# Nanobody substitutions against a DUF6841 domain-containing protein

Target, a DUF6841 domain-containing protein: MDPSTESFDADDVQTFLTTYGVALSTGDLDTIGESYAFPALVVGSTGSVLLADPEDVRESTTETARGFRERGLVGVVAHLEDVEEVGDALVWARVRWSYRDEYANEQEAQEVRYLLRRARDTFEVCVAAPVTP

Starting nanobody (both chains are numbered sequentially): EVQLVESGGGLVQAGESLRLSCAASGSLSRSYGVGWYRQPPGKQREGVAAIYWLELLLYAESVKGRFAISKANAKNTVYLQMNSLRPEDTAVYYCKVGQSGRDYWGQGTQVTVSS

In silico complex, binder last:
């Protein structure tokens, strides 16, 4: 056994989320599409949506980015609030997204819970569950 | 192409509530950016409320706390619950769906709030 543990590193999860946030804020649709395991599931308060391929994610991301531009939101920052390992390959993550203007003032926020799977050097989203306040 | 039909507008007194509906010809379950805009008399159209992917809700500051947007995927319908209405909320309200950089608009429904 090496001197470190074999558990997931929360810093690795944070890095994945930061990369995703930057991709969303800059409109990097390829990175966004590559961040999901397909099929993936969005579980909302009124039902579930199956994401079958990267185009499903890219179209929705495009419209969200347009909404951000209308509101002057240029920063997308992830605050990882909780990580729970599920075996050696899966993790539940509770994330607070902070959406910020050009002065770094938070204008909107959203909590999402994710089931992530380790994939090569990073993670992929298997389930996304927005948390309605 | 998405076709949108608004309903639920009308004349109400200040302080009352009204619920607008927007029926879409196709599924809204994929969250293509759906929302409500309004055009007050003599003014340009302005955004009111929208639902984006992952149920992200964005509201105009002037309506926060009074209006609530929701979506019923089973009915392909978006709603706008408008509480505590004020005369300045008087406008034609439009439903919009954004898809692949294009906007699809309904024909609008009139909301008139009297003192």
């Amino acid at each position: 056994m090496d001197p470190s543990t074999e558990s997931f590193d929360a810093d690795d999860v944070q890095t994945f989320l930061t990369t995703y946030g930057v991709a969303l804020s800059t409109g990097d649709l390829d990175t966004i599409g590559e961040s999901y395991a397909f099929p993936a599931l969005v579980v909302g308060s009124t039902g579930s949506v199956l994401l079958a391929d990267p185009e499903d994610v890219r179209e929705s991301t495009t419209e969200t980015a347009r909404g951000f531009r209308e509101r002057g939101l240029v920063g997308v920052v992830a605050h990882l609030e909780d990580v729970e390992e599920v075996g050696d390959a899966l993790v539940w993550a509770r994330v607070r997204w902070s959406y910020r203007d050009e002065y770094a003032n938070e204008q909107e926020a959203q909590e999402v819970r994710y089931l992530l799977r380790r994939a090569r050097d990073t993670f992929e989203v298997c389930v996304a569950a927005p948390v309605t306040p | 192409e998405v076709q949108l039909v608004e309903s639920g507008g009308g004349l109400v007194q200040a302080g009352e509530s009204l619920r607008l509906s927007c029926a879409a010809s196709g599924s809204l379950s994929r969250s293509y950016g759906v929302g409500w805009y309004r055009q007050p008399p003599g003014k340009q159209r302005e955004g009111v409320a929208a639902i984006y992917w992952l149920e992200l809700l964005l509201y105009a500051e002037s309506v926060k706390g009074r209006f609530a947007i929701s979506k019923a995927n089973a009915k392909n319908t978006v709603y706008l619950q408008m509480n505590s209405l004020r005369p300045e909320d008087t406008a034609v309200y439009y439903c919009k769906v954004g898809q692949s950089g294009r906007d699809y608009w309904g024909q609008g429904t009139q909301v008139t709030v009297s003192s």

Every structure here is predicted, and every binding outcome is computed from those structures rather than measured.

## 1. S29G, G98I and D103E

The predicted annotation for S29G, G98I and D103E together is affinity-neutral. In CDR1, glycine only grazes target V49, as serine does. In CDR3, I98 makes fuller contact with target E63, and E103 preserves the salt bridge to target R66. The added contact brings no net benefit, so the starting design remains the reference.

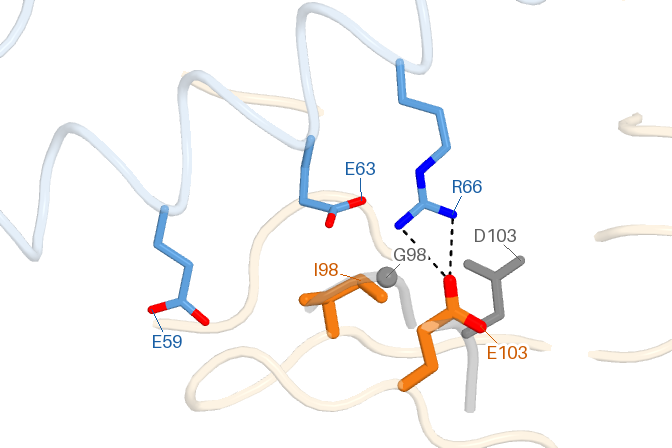
G98I and D103E near target E59, E63 and R66, with old side chains gray, new ones orange and target residues blue. The close-ups each come from a single predicted structure, whose polar contacts are dashed; the text counts only contacts that most of the models share.

## 2. W53F, L57P and G98A

It seems that W53F, L57P and G98A, placed in the reference, strongly favor predicted binding. In CDR2, F53 keeps tryptophan's contacts with target Y36, V42, L51 and S60, giving up V57. P57, like leucine, only brushes target E108, while A98 settles against target E63.

The smaller ring may fit this largely hydrophobic patch better, and proline may stiffen the loop, but no substitution can be credited alone. This mutant becomes the reference.

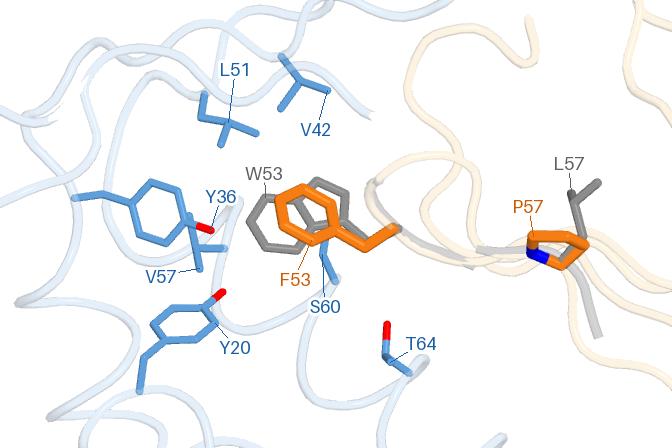
W53F and L57P with target residues including Y36, V42, L51, V57 and S60.

## 3. Y32S

Y32S leaves the binder's predicted hold on the target much looser. The CDR1 tyrosine lies along target helix residues E59, S60 and E63, whereas serine makes no lasting contact. A new hydrogen bond from the backbone of binder S100 to target E59 apparently cannot make up for the lost packing. The reference keeps Y32.

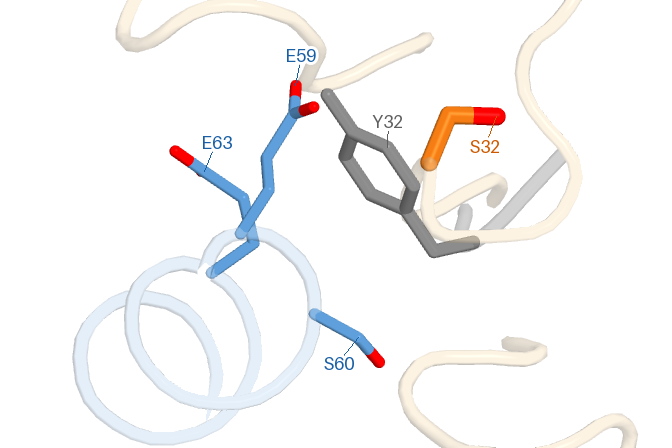
Y32S beside target E59, S60 and E63.

## 4. L58Y

The computed outcome of L58Y is a large loss of binding. This CDR2 leucine nestles among target G67, F68, R71, L73 and E108. With tyrosine, the binder cannot be placed reliably, so the new contacts are unknown. A longer, rigid ring plausibly overfills a site that suits a compact aliphatic group. L58 stays.

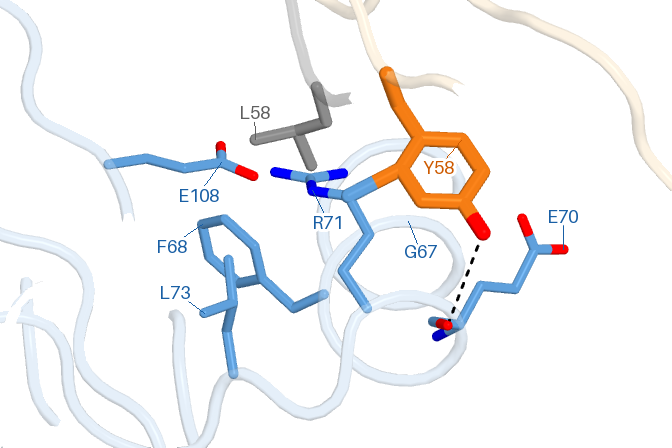
L58Y among target G67, F68, R71, L73 and E108.

## 5. L56I

If the binder is given L56I, it is expected to bind much worse. In CDR2, isoleucine retains leucine's contacts with target F68 and Y99 but loses Q110. Its neighbors change too: binder L54 leaves target V112, and binder E55 loses target G44 and its bond to the S45 backbone.

New hydrogen bonds, from binder Y32 to target E59 and from binder E55 to target Q110 and T132, do not compensate. Branching closer to the backbone probably disturbs the loop's fit. L56 stays.

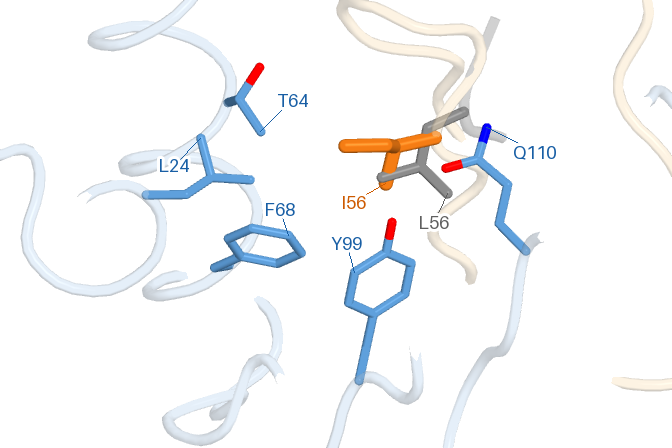
L56I with target residues including F68, Y99 and Q110.

## 6. S31A

The predicted annotation for S31A is affinity-enhancing. Neither residue at this CDR1 position makes consistent contact with the target. Elsewhere, binder Y52 and N73 gain hydrogen bonds to target R71 and T46, respectively, and binder F53 loses target Y36. The effect appears indirect, and local contacts do not explain it. This mutant becomes the reference.

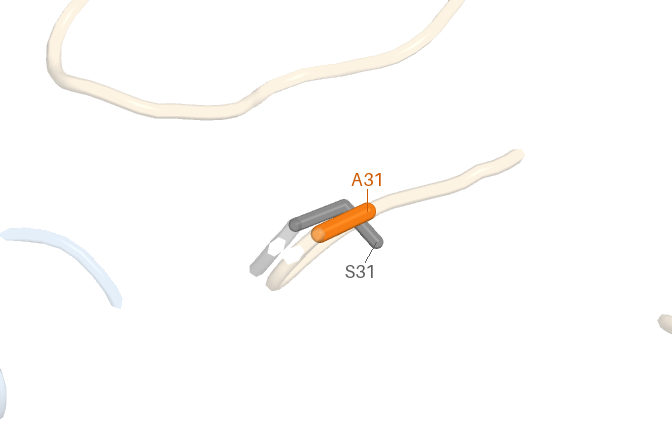
S31A, with no target residue close enough to be drawn.

## 7. Y52W

In the models, Y52W seems highly unfavorable to binding. The CDR2 tyrosine rests against target E63, T64, G67 and R71, and hydrogen-bonds to R71. The tryptophan mutant has no dependable binding orientation. Target G67, lacking a side chain, lets a ring approach the helix closely, and the broader indole may not fit there. Y52 stays.

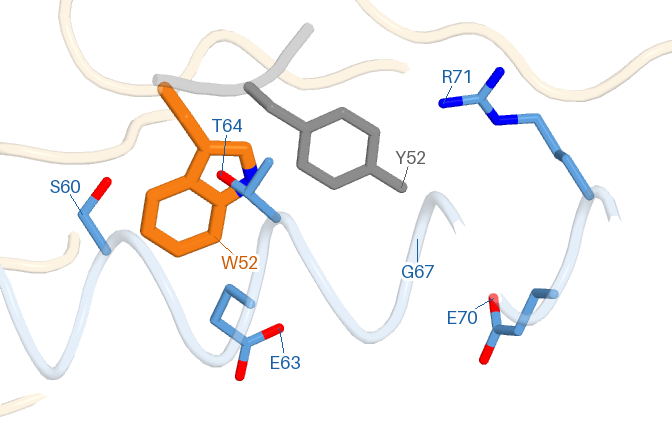
Y52W beside target E63, T64, G67 and R71.

## 8. L28I, S29L and Y32S

L28I, S29L and Y32S, all in CDR1, leave the predicted hold far looser. Position 28 stays off the target, and S32 again gives up tyrosine's helix contacts. The binder shifts, so that L29 meets target E70, whereas serine skims target V49.

Binder R30 and Y52 lose their hydrogen bonds to target L50 and R71, and framework Y37 loses its packing against target E70. Y32S is harmful alone and likely contributes. The reference is unchanged.

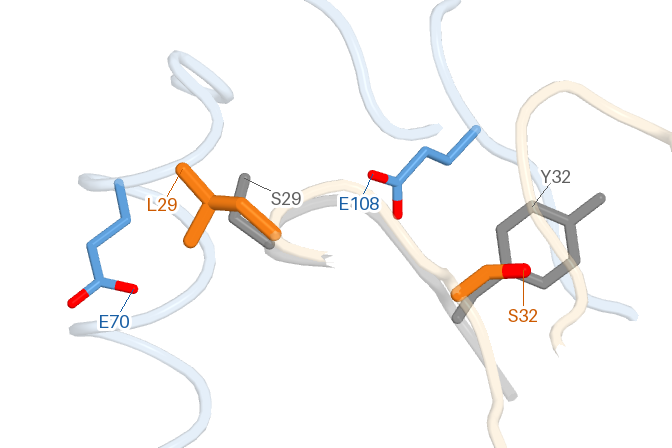
Y32S and S29L with target E70 and E108, the old binder laid onto the new pose.

## 9. S29A, Y32A and E55G

The modelled outcome of S29A, Y32A and E55G is a large loss of binding, with no trustworthy arrangement of the complex. In the reference, S29 is peripheral and Y32 covers the target helix. E55, in CDR2, contacts target G44 and P130 and hydrogen-bonds to both the side chain and backbone of target S45.

Glycine cannot supply those side-chain interactions and may loosen the loop, though its share of the loss is not isolated. The reference stands.

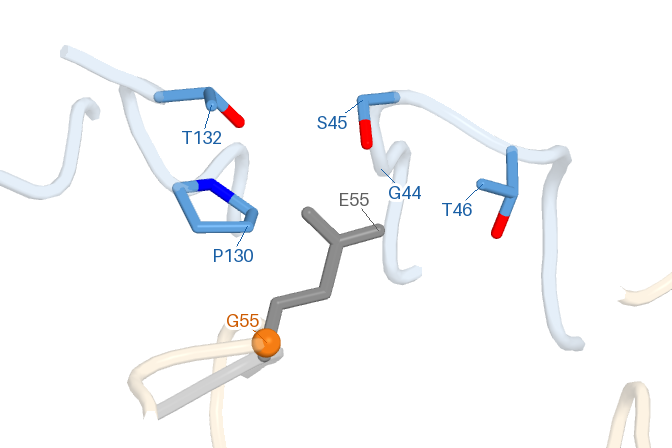
E55G near target G44, S45 and P130, the mutant laid onto the earlier design's pose.

## 10. R30V, Y52F and A98V

Given R30V, Y52F and A98V, the binder is predicted to bind far worse, and its placement becomes uncertain. Valine in CDR1 cannot reproduce R30's salt bridge to target D56 or its hydrogen bond to the target L50 backbone. F52 lacks the hydroxyl that could bond to target R71, and V98 adds bulk where alanine meets target E63. Any of these could contribute, and none is kept.

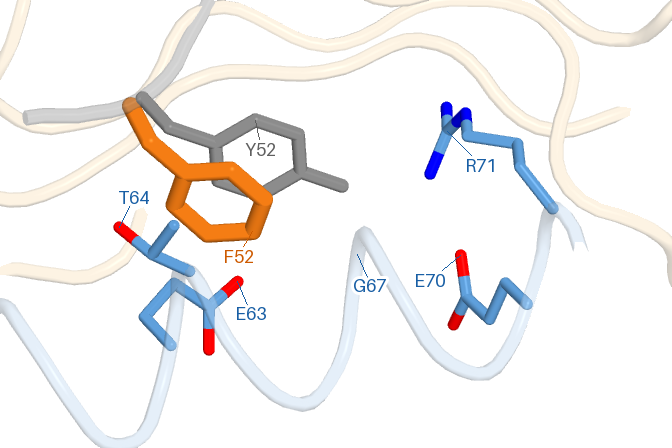
Y52F near target E63, T64, G67 and R71, the mutant laid onto the earlier design's pose.

## 11. S29A, Y32A and G33S

The predicted annotation for S29A, Y32A and G33S is affinity-enhancing. A29 remains at the fringe of target V49, while A32 keeps contact with target E59 and E63 but loses S60. Where glycine scarcely reaches target E63, S33 both packs and hydrogen-bonds.

The backbones of binder S100 and G101 gain hydrogen bonds to target E59. Target R71 bonds to the backbone of binder Y59 in place of binder Y52 and L58.

The ring at position 32 is therefore dispensable in this setting, perhaps because the new bonds secure the helix. Mutant 9 shares both alanines, so the contrast points to gaining S33, keeping E55, or both. This mutant becomes the reference.

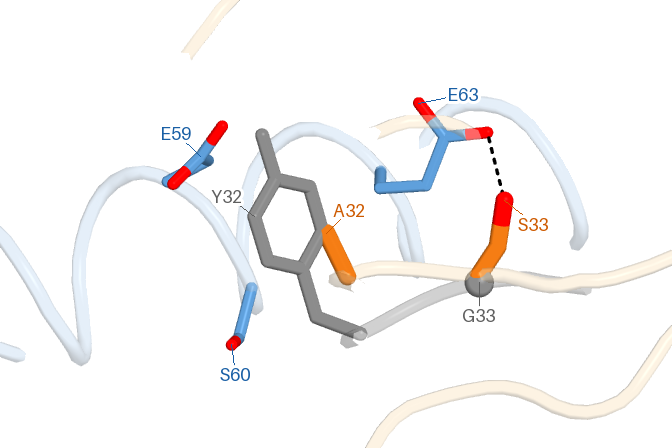
Y32A and G33S beside target E59, S60 and E63.

## 12. F53L, E55N and G101R

It seems that F53L, E55N and G101R are unfavorable to predicted binding. L53 keeps target S60 and gains a backbone hydrogen bond to target T64, but loses phenylalanine's contacts with target V42 and L51. N55 loses the bonds to target S45 and only skirts target V42, Q110 and P130. In CDR3, R101 preserves the backbone bond to target E59.

Binder R30 also loses its bond to target L50, and binder Y37 leaves target E70. The shorter CDR2 side chains may grip the target's strands less well. The reference stands.

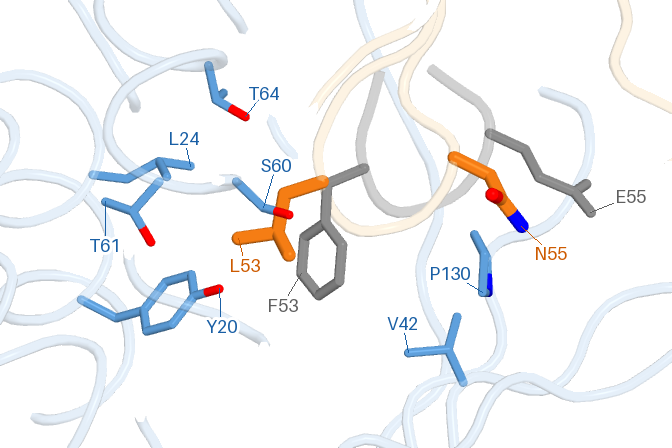
F53L and E55N with target residues including V42, S60, T64 and P130.

## 13. L54V, Y59R and D103K

L54V, Y59R and D103K leave the modelled hold much looser, with no reliable docking position. In CDR2, valine may fall short of target V42 and V112, which leucine reaches. R59 brings positive charge near target R71, the partner of Y59's backbone.

K103 would relieve aspartate's like-charge pairing with target E63, but would replace its salt bridge to target R66 with repulsion. These effects cannot be separated, and the reference is retained.

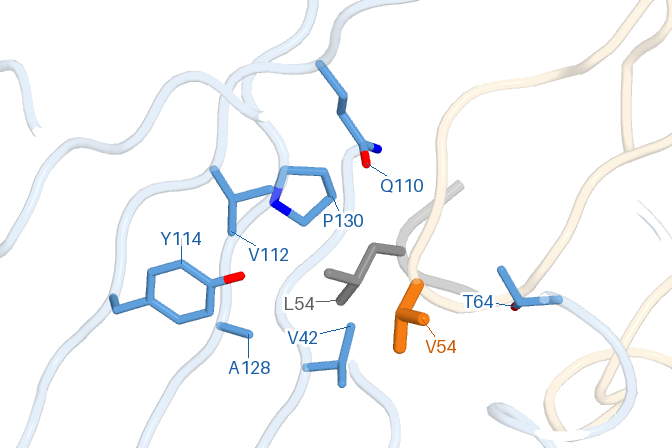
L54V near target V42, Q110 and V112, the mutant laid onto the earlier design's pose.

## 14. R30D

The predicted outcome of R30D is a large loss of binding. Arginine bonds to the target L50 backbone and pairs with target D56, whereas aspartate merely grazes target V49. Binder Y37 also loses packing against target E70, although the backbone of binder F53 gains a bond to target T64. A short acid probably lacks both the reach and the charge this site favors. R30 stays.

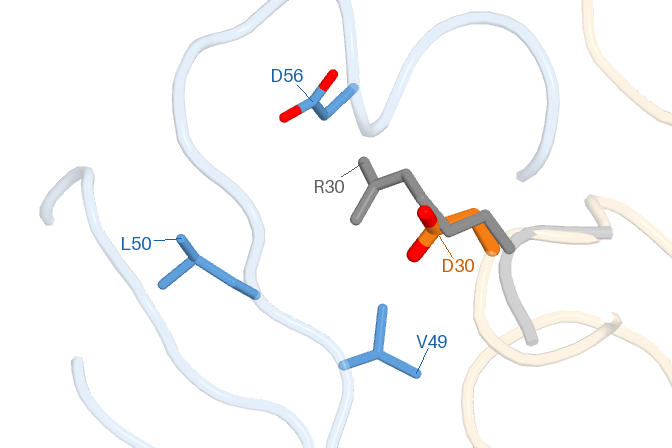
R30D beside target V49, L50 and D56.

## 15. A29R

If the binder is given A29R, it is expected to bind about the same. Alanine lightly touches target V49, and arginine adds only a glancing contact with target T46. The backbone of binder L58 regains its bond to target R71 without clear benefit. Position 29 appears to lie at the rim, with room for a long side chain. The reference keeps A29.

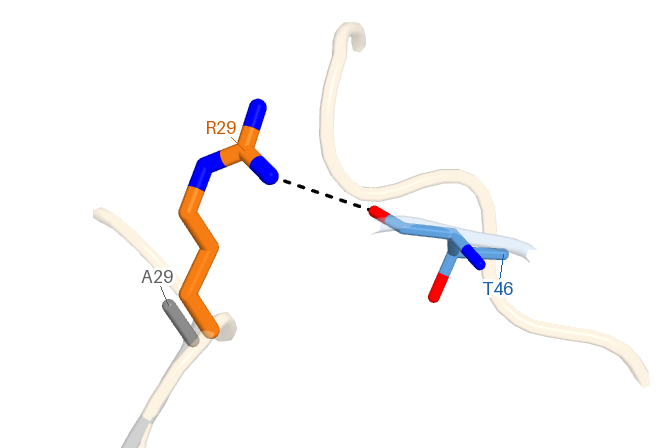
A29R near target T46.

## 16. R30Y, E55N and L56Y

The predicted annotation for R30Y, E55N and L56Y is strongly affinity-reducing, and no credible bound arrangement emerges. Y30 cannot form the salt bridge to target D56, and N55 may again miss target S45. Y56 puts a large ring where leucine fits against target F68, Y99 and Q110. Each is a plausible cause, and none is carried forward.

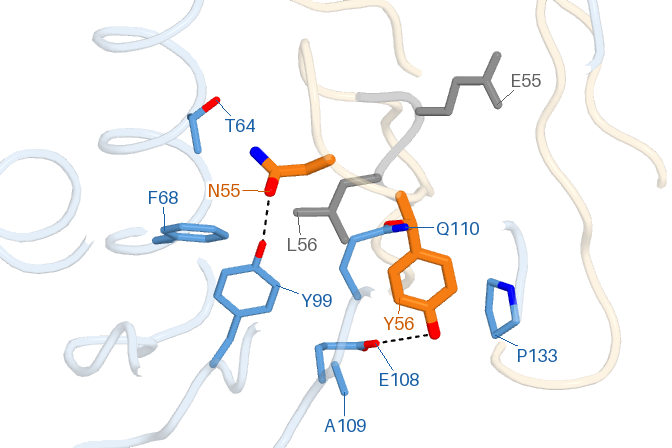
L56Y and E55N with target residues including F68, Y99 and Q110.

## The resulting design

The best design is mutant 11, which carries S29A, S31A, Y32A, G33S, W53F, L57P and G98A. Its modelled interface is confident, and it is predicted to bind far better than the starting nanobody.

Final sequence: EVQLVESGGGLVQAGESLRLSCAASGSLARAASVGWYRQPPGKQREGVAAIYFLELPLYAESVKGRFAISKANAKNTVYLQMNSLRPEDTAVYYCKVAQSGRDYWGQGTQVTVSS

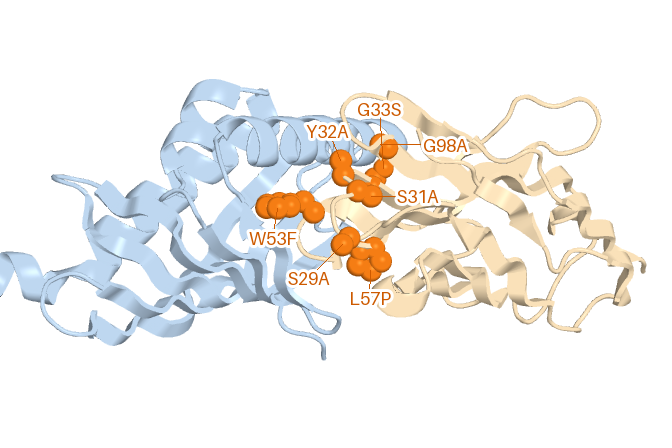
The final complex, with the target pale blue, the binder pale orange and side chains that differ from the start as orange spheres.

## What this target wants from a binder

The predictions favor a closely fitted CDR2. Binder F53 and L54 cover the hydrophobic strand surface at target V42, L51 and V112, while L56 and L58 flank target F68. Binder Y52 lies against the helix at target G67, and E55 supplies hydrogen bonds to target S45. Shape appears to matter as much as hydrophobicity, since Y52W, L56I and L58Y each sharply reduce predicted binding.

Around this core, the models favor a long, positive side chain at binder position 30, with arginine reaching target D56 and the L50 backbone. Along the target helix, they favor small binder residues A32, S33 and A98 at E63, with CDR3 backbone bonds to E59. Binder Y37 bonds to target E70, and binder K64, K96 and D103 form salt bridges with target E108, E63 and R66, though none of these is tested alone.

Binder position 29 appears tolerant, and alanine is preferred to serine at 31. The predictions argue against an acid at 30, larger rings at 52, reshaping the leucines at 56 and 58, and replacing Y32 with serine alone. More tentatively, they discourage shortening E55.